# A nanobody against a DUF3509 domain-containing protein

Target, a DUF3509 domain-containing protein from Gammaproteobacteria (possibly one domain of it): MSVDLKKIAAAFPEFQLSSKSRHDGALLLQLQAADGRYVARTIPSPQLSAPPETEWLIRSIRRELAVPGMEMAMAAR

Starting nanobody (VHH): DVQLVESGGGLVQPGGSLRLSCAASGRTFSDDAMGWFRQAPGKAREFVVAIIGGTIILDAVSLEGRFTISRDNAKNTVYLQINSLRPEDTAVYYCASTENGNLDLLVRPGGYDYWGQGTLVTVSS

The two are predicted to dock like this:
């Protein structure tokens, strides 16, 4: 299975998804919330290698967003 | 059903620029992936660029960012801006669409459900 952008968008409805392309073909996926929260992930080009699974990527992003000290970390508790 | 019609092809000089259009009919494409492919004589159809939603752009590794895709949902049309044209860019350019959001499929012709007839771009040396 590979990255499904529609599933990622649905998992983070308060974030706006955008991307930047790197010279090596990797996709820098960016998630930006209106409250200033920001998360980014580099996804290998699907032309060059298998990308990570969508659910693994969602869990990885949620772990980063769960950093203690802010209310957005509530789901980790 | 969806129909896709490319236009804007023609003869251009090296270093020039060209904008291709792909007009879609049959339904609204605001959430679909739209892609551009090209096929030079004697070669396989090659991925160029795709736009998913309004903000995610997937570029082909080999094309060095010379190809820019944009979408006008009010006109149900996507555009391909080709800059710094080179003789190796000579090809028939195809527009394609799919409801699929999966990145592996979006870089392959087999990942797209609907195709246009193509528009020929010739870059004279």
């Amino acid at each position: 299975m590979s990255v499904d952008l529609k599933k990622i968008a649905a998992a983070f409805p308060e974030f706006q998804l955008s991307s930047k392309s790197r010279h090596d073909g990797a996709l820098l996926l960016q998630l930006q919330a209106a409250d200033g929260r920001y998360v980014a992930r580099t996804i290998p080009s699907p032309q060059l290698s298998a990308p990570p699974e969508t659910e693994w990527l969602i869990r990885s992003i949620r772990r980063e967003l769960a950093v203690p000290g802010m209310e957005m970390a509530m789901a980790a508790r | 059903d969806v129909q896709l019609v490319e236009s804007g092809g023609g003869l251009v000089q090296p270093g020039g620029s060209l904008r291709l259009s792909c007009a879609a009919s049959g339904r609204t494409f605001s959430d679909d992936a739209m892609g551009w492919f090209r096929q030079a004589p004697g070669k396989a159809r090659e991925f160029v660029v795709a736009i998913i939603g309004g903000t995610i752009i997937l570029d082909a590794v080999s094309l060095e960012g010379r190809f820019t895709i944009s979408r006008d949902n009010a006109k149900n049309t996507v555009y391909l801006q080709i800059n710094s044209l080179r003789p190796e860019d000579t090809a028939v350019y195809y527009c394609a669409s799919t409801e699929n959001g999966n990145l592996d499929l979006l870089v392959r012709p087999g990942g797209y459900d609907y195709w246009g007839q193509g528009t020929l771009v010739t870059v004279s040396s």

The site combines the target's N-terminal residues S2 and V3, the helix carrying L5 and K6, a strand running through L17 to S21, and the region around P46. In the starting design, the binder's CDR2 lies along the strand, while its CDR3 follows the N-terminal stretch and reaches P46 and Q47. Both loops touch target L5. Residues are numbered sequentially along each chain, not by an antibody scheme.

Every structure and binding outcome here is a prediction, with no measured affinity behind it. Each mutant is built on the reference, meaning the best design so far, and compared with it. All edits are in the binder.

## CDR3 and the target's N-terminal region

For binding to the target, V107E is predicted to be detrimental. In the reference, V107 rests against target P46 and Q47. The mutant cannot be placed reliably on the target, so its contacts are unknown. A plausible reason for the loss is that glutamate brings a charge next to a proline ring, which suits a nonpolar neighbour and cannot compensate a carboxylate. V107 stays.

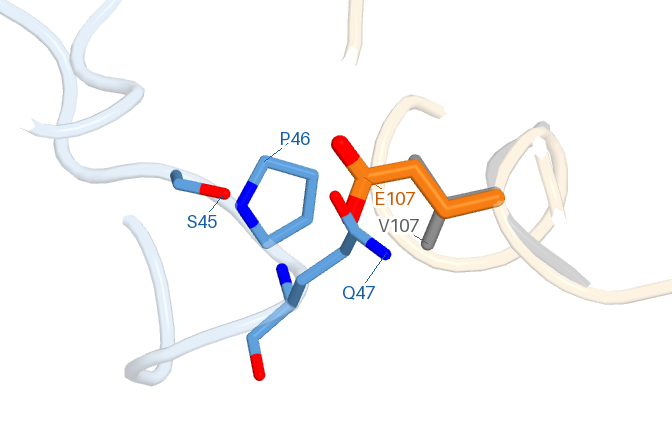
V107E laid onto the earlier design's pose near target S45, P46 and Q47, with the old side chain in gray, the new one in orange and target residues in blue. Only one of the repeated predictions is pictured each time, with dashes for its possible hydrogen bonds; some don't hold up in repeat predictions, and the text doesn't count them.

Predicted binding strength for E99W+L103K is lower than for the reference. Binder E99 has a backbone-mediated hydrogen bond with target K6, and L103 pairs its backbone with target V3 while packing against V3 and L5. No dependable pose emerges for the mutant. Lysine would put a charge among nonpolar side chains, and tryptophan replaces an acid near a target lysine with a bulky ring. Either could be responsible, and neither edit is kept.

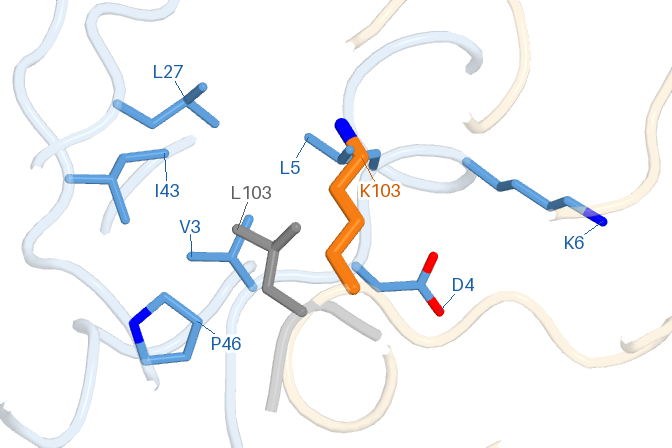
L103K laid onto the earlier design's pose, with target V3, L5, K6 and L27 among the residues drawn.

G101W+R108A strengthens binding in the prediction. G101 offers only a backbone hydrogen bond with target L5. W101 keeps that bond and adds packing against L5 and K6, as might be expected of a broad ring that can cover both a leucine and the aliphatic stem of a lysine. Position 108 has no persistent target contact as either arginine or alanine.

The pose also shifts. Binder T55 moves its hydrogen bonding from target L17 to Q16, I57 now pairs backbone to backbone with target S19, and D59 loses its bond to target S21. The new tryptophan packing is an attractive explanation, but the two edits arrive together and cannot be credited separately. Both enter the reference.

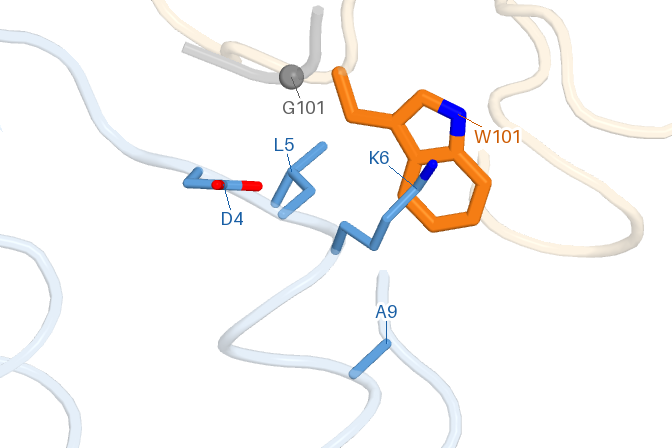
G101W beside target D4, L5, K6 and A9.

I57Q+W101E is predicted to be strongly detrimental. The reference uses the backbone of I57 to pair with target S19, and the ring of W101 to cover target L5 and K6. The mutant's placement is too uncertain to read contacts from. Glutamate might seem a natural partner for K6, but it gives up the nonpolar surface over L5, while glutamine removes a β-branched residue from a strand pairing. The damage could come from either site, and the reference stands.

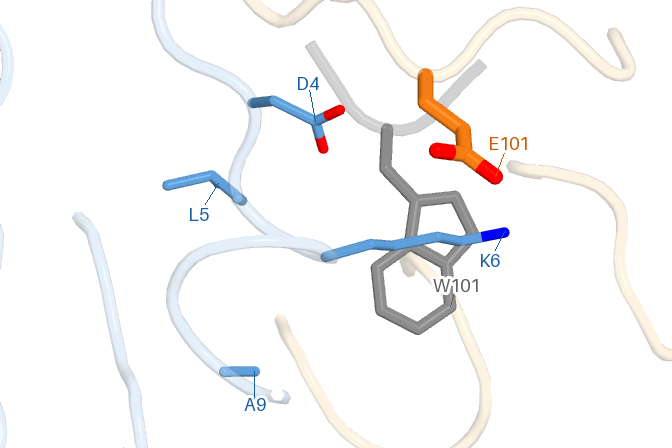
W101E with target D4, L5, K6 and A9.

Modelled binding for D104G is far weaker than for the reference. D104 sits against target S2 and hydrogen bonds to the backbone of V3, whereas the glycine mutant finds no convincing pose. Glycine removes the side chain and gives the backbone much more freedom, which may unsettle CDR3 just where neighbouring L103 pairs with the target. D104 is retained.

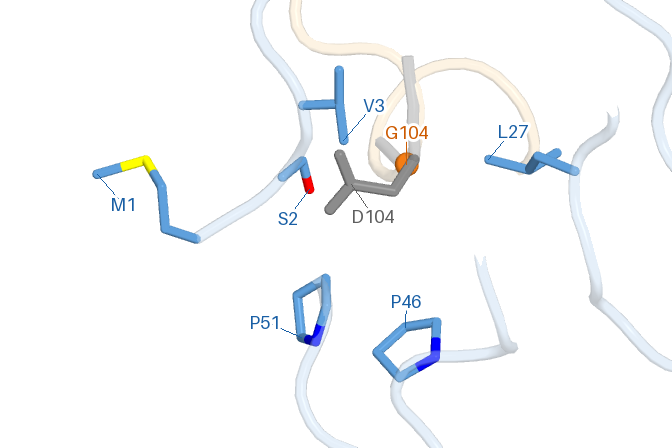
D104G near target M1, S2, V3 and P46.

W101R sharply weakens predicted binding. The tryptophan's backbone bond with target L5 and its packing on L5 and K6 give way to a complex that cannot be modelled with confidence. This single edit shows that the side chain at 101 matters. Arginine is large too, but it probably covers leucine less well and brings positive charge close to K6. The reference keeps W101.

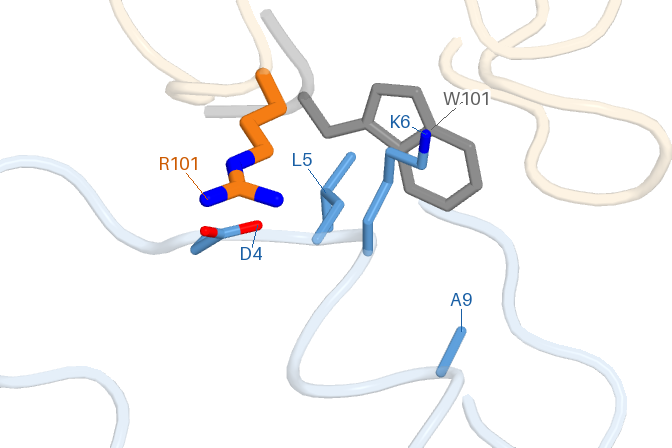
W101R with target D4, L5, K6 and A9.

## The CDR2 strand and nearby CDR1

I57T is predicted to benefit binding. Isoleucine and threonine make the same backbone pairing with target S19, so the contacts do not explain the gain. Threonine preserves the β-branching that favors an extended strand, and its smaller, more polar side chain may be more comfortable beside target S18. T57 is carried forward.

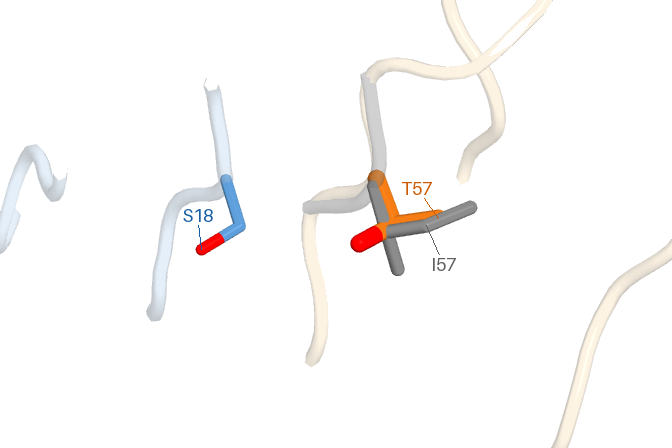
I57T beside target S18.

Predicted binding strength for A33S is far higher than for the reference. This CDR1 position makes no lasting contact with the target before or after the edit. The differences appear in CDR2, where I56 gains packing against target L5 and T57 gains further backbone hydrogen bonding with target S19. The effect therefore looks indirect. The added hydroxyl may help organize the binding loops, although the contacts do not show how. S33 joins the reference.

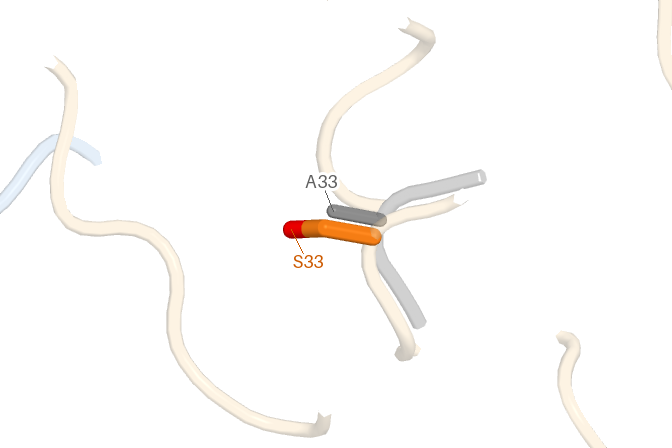
A33S, with no target residue close enough to be drawn.

## Around target L5 and Q16

L103Y greatly weakens binding in the model. In the reference, L103 pairs its backbone with target V3 and nestles among target V3, L5, S19 and L27. Tyrosine still touches V3, L5 and L27, but loses the backbone pairing and the S19 contact. Its neighbours suffer as well: N102 no longer packs on target S2, and D104 loses its hydrogen bond to that residue. The longer, rigid ring probably lifts this part of CDR3 out of position, so hydrophobic contact alone appears insufficient. L103 stays.

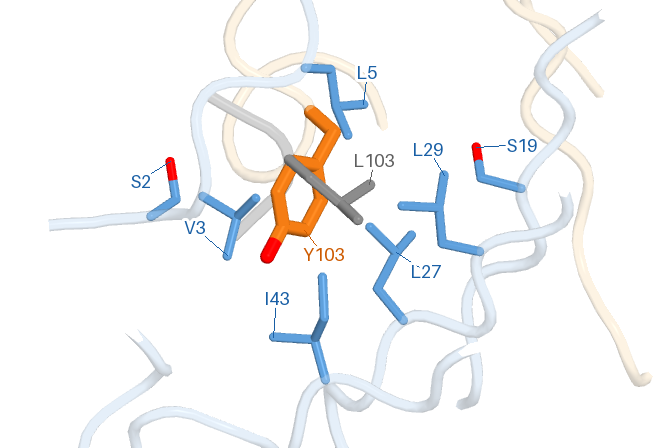
L103Y among target V3, L5, S19, L27, L29 and I43.

For binding to the target, T55D is predicted to be about neutral. T55 hydrogen bonds to target Q16 both through a backbone group and through its side chain. D55 keeps only the backbone-mediated bond. That so little changes suggests the side-chain bond is worth little, as is common where water can take over from a polar partner. With no gain to adopt, the reference keeps T55.

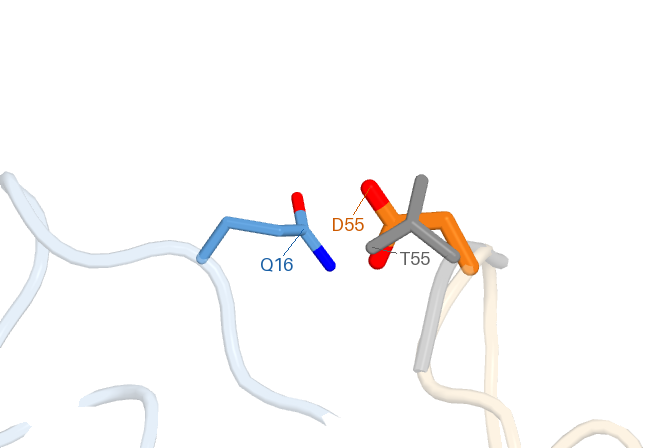
T55D beside target Q16.

Computed binding for I56V is weaker than for the reference. I56 packs against target L5 and L17. Valine keeps both contacts and also touches target S18, while in CDR3, D104 loses its hydrogen bond to target S2. The contacts give no clear local cause. Valine is one carbon smaller and may fill the space between the two leucines less completely, even though it touches the same residues. The edit is dropped.

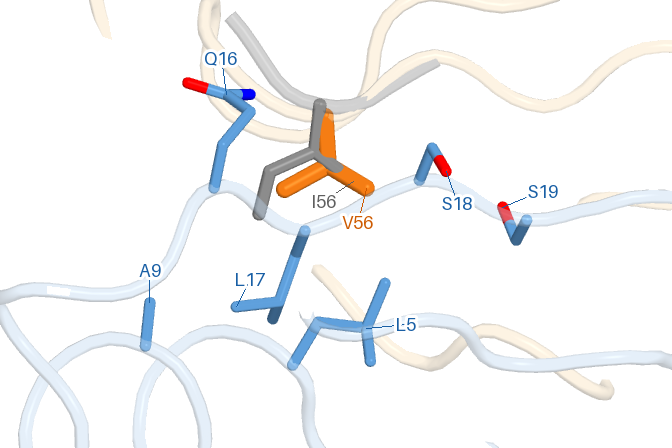
I56V with target L5, A9 and the strand from Q16 to S19.

I52W brings a large predicted loss of binding. I52 packs on target L5, and the tryptophan mutant has no trustworthy pose. Binder I56, W101 and L103 already crowd around the same leucine, so there is probably no room for an indole ring here. Tryptophan can evidently sit beside L5 from position 101 without being suitable at every position that touches it. I52 remains.

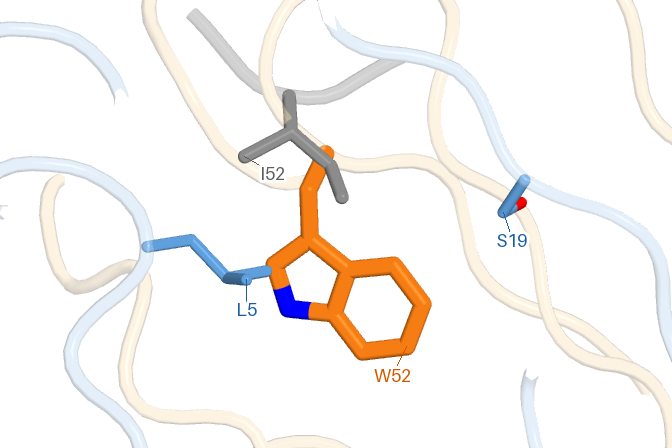
I52W near target L5 and S19.

L103N is predicted to be severely detrimental. Leucine supplies backbone pairing with target V3 and packing on V3, L5, S19 and L27, while with asparagine the model settles on no clear arrangement. Asparagine is close to leucine in size, but its amide needs hydrogen-bond partners that this mostly nonpolar pocket is unlikely to provide. Taken with L103Y, the result suggests that the position needs both a compact shape and aliphatic character. The reference is unchanged.

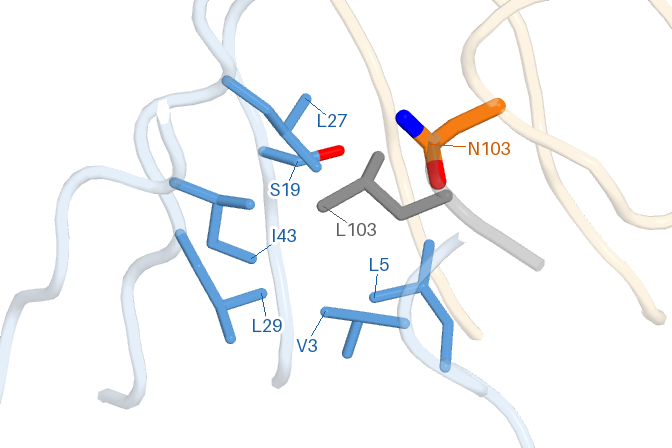
L103N among target V3, L5, S19, L27, L29 and I43.

## The flanks at target S2 and K20

Predicted binding strength for D104V is roughly level with the reference. D104 hydrogen bonds to target S2 and the V3 backbone, and lies against S2 and P46. Valine replaces these contacts with packing on target V3 and P51. Binder N102 moves its contact from target S2 to M1, T57 loses some of its hydrogen bonding with target S19, and V61 leaves target R22.

The new nonpolar contacts may offset the lost polar ones. Since valine is tolerated and glycine is not, position 104 seems to need a side chain more than it needs a charge. D104 stays in the reference.

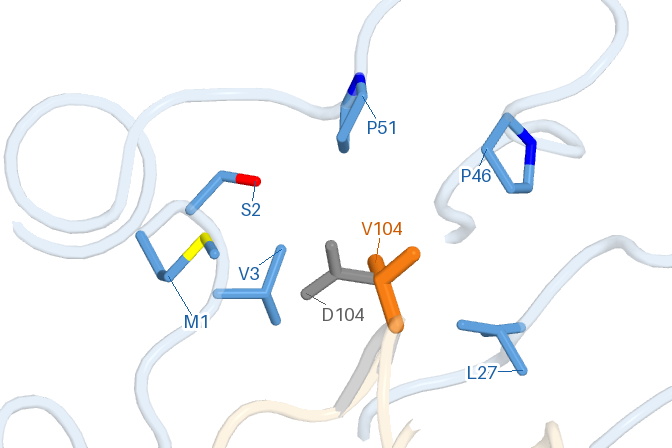
D104V near target M1, S2, V3, L27, P46 and P51.

L58Y+W101S markedly weakens predicted binding. In the reference, L58 packs along target S19 and K20, and W101 covers target L5 and K6 while bonding to the L5 backbone. The mutant yields no reliable complex. Serine would leave that helix surface largely uncovered, and tyrosine may be too bulky against the strand. Because the edits come together, this says little about tyrosine at 58 on its own. Neither is adopted.

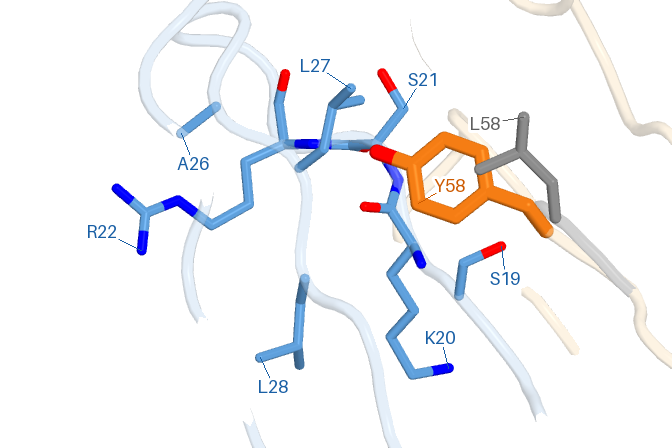
L58Y laid onto the earlier design's pose, with target S19, K20, S21 and R22 among the residues drawn.

For binding to the target, T57S+D59Y is predicted to be highly detrimental. In the reference, T57 pairs its backbone with target S19, and D59 continues the pairing with S19 and S21 while forming a salt bridge with target K20. S57 retains a hydrogen bond to S19 but loses the backbone-to-backbone pairing, and Y59 merely rests on S21.

The pose shifts along with these changes. Binder L58 leaves target S19 and K20, I56 gains contact with target S18 and S19, and T55 exchanges its backbone bond with target Q16 for a bond to the L17 backbone. The strand pairing appears to slip, whether through the loss of β-branching at 57, the loss of the acid at 59, or both. Both edits are discarded.

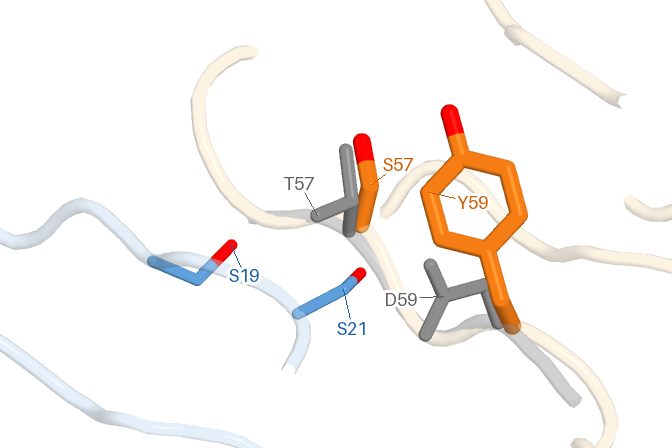
T57S+D59Y near target S19 and S21, with the old binder laid onto the new pose.

## The resulting design and what the target wants

The best design is A33S+I57T+G101W+R108A. It is predicted to bind far better than the starting nanobody, and its interface is modelled with confidence.

Final sequence: DVQLVESGGGLVQPGGSLRLSCAASGRTFSDDSMGWFRQAPGKAREFVVAIIGGTITLDAVSLEGRFTISRDNAKNTVYLQINSLRPEDTAVYYCASTENWNLDLLVAPGGYDYWGQGTLVTVSS

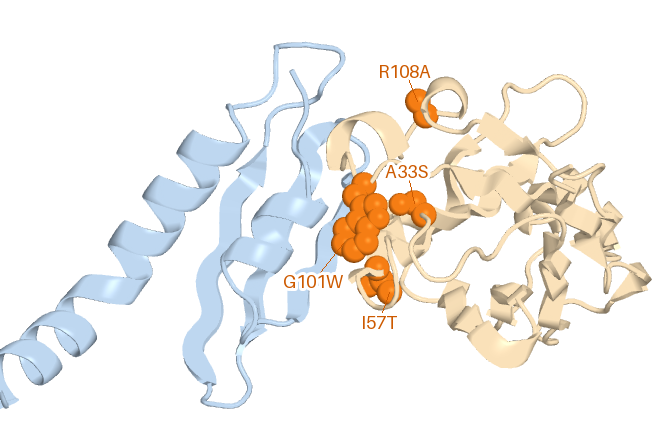
The whole final complex, with the target in pale blue, the binder in pale orange and the side chains that differ from the start as orange spheres.

The predictions favor a binder that encloses target L5 with well-fitted nonpolar side chains and pairs its backbone with the target on either side. Around L5, that means isoleucine at binder positions 52 and 56, leucine at 103, and tryptophan at 101, where the ring also covers target K6. Binder D31 adds a salt bridge to K6 in the final model, though no mutant tests it.

In CDR3, the favored arrangement keeps the backbones of 101 and 103 bonded to target L5 and V3, with aspartate or valine at 104. In CDR2, it keeps positions 57 to 61 running along target S19 to S21, with threonine at 57 and, in the best model, D59 facing target K20. Position 55 accepts threonine or aspartate. Serine is strongly preferred to alanine at 33 despite lying off the contact surface, while the value of A108 alone is unresolved.

The predictions argue against arginine at 101, glutamate at 107, asparagine at 103 and glycine at 104. They also disfavor changes of size around target L5, whether enlarging 52 or 103 to an aromatic ring or trimming 56 to valine.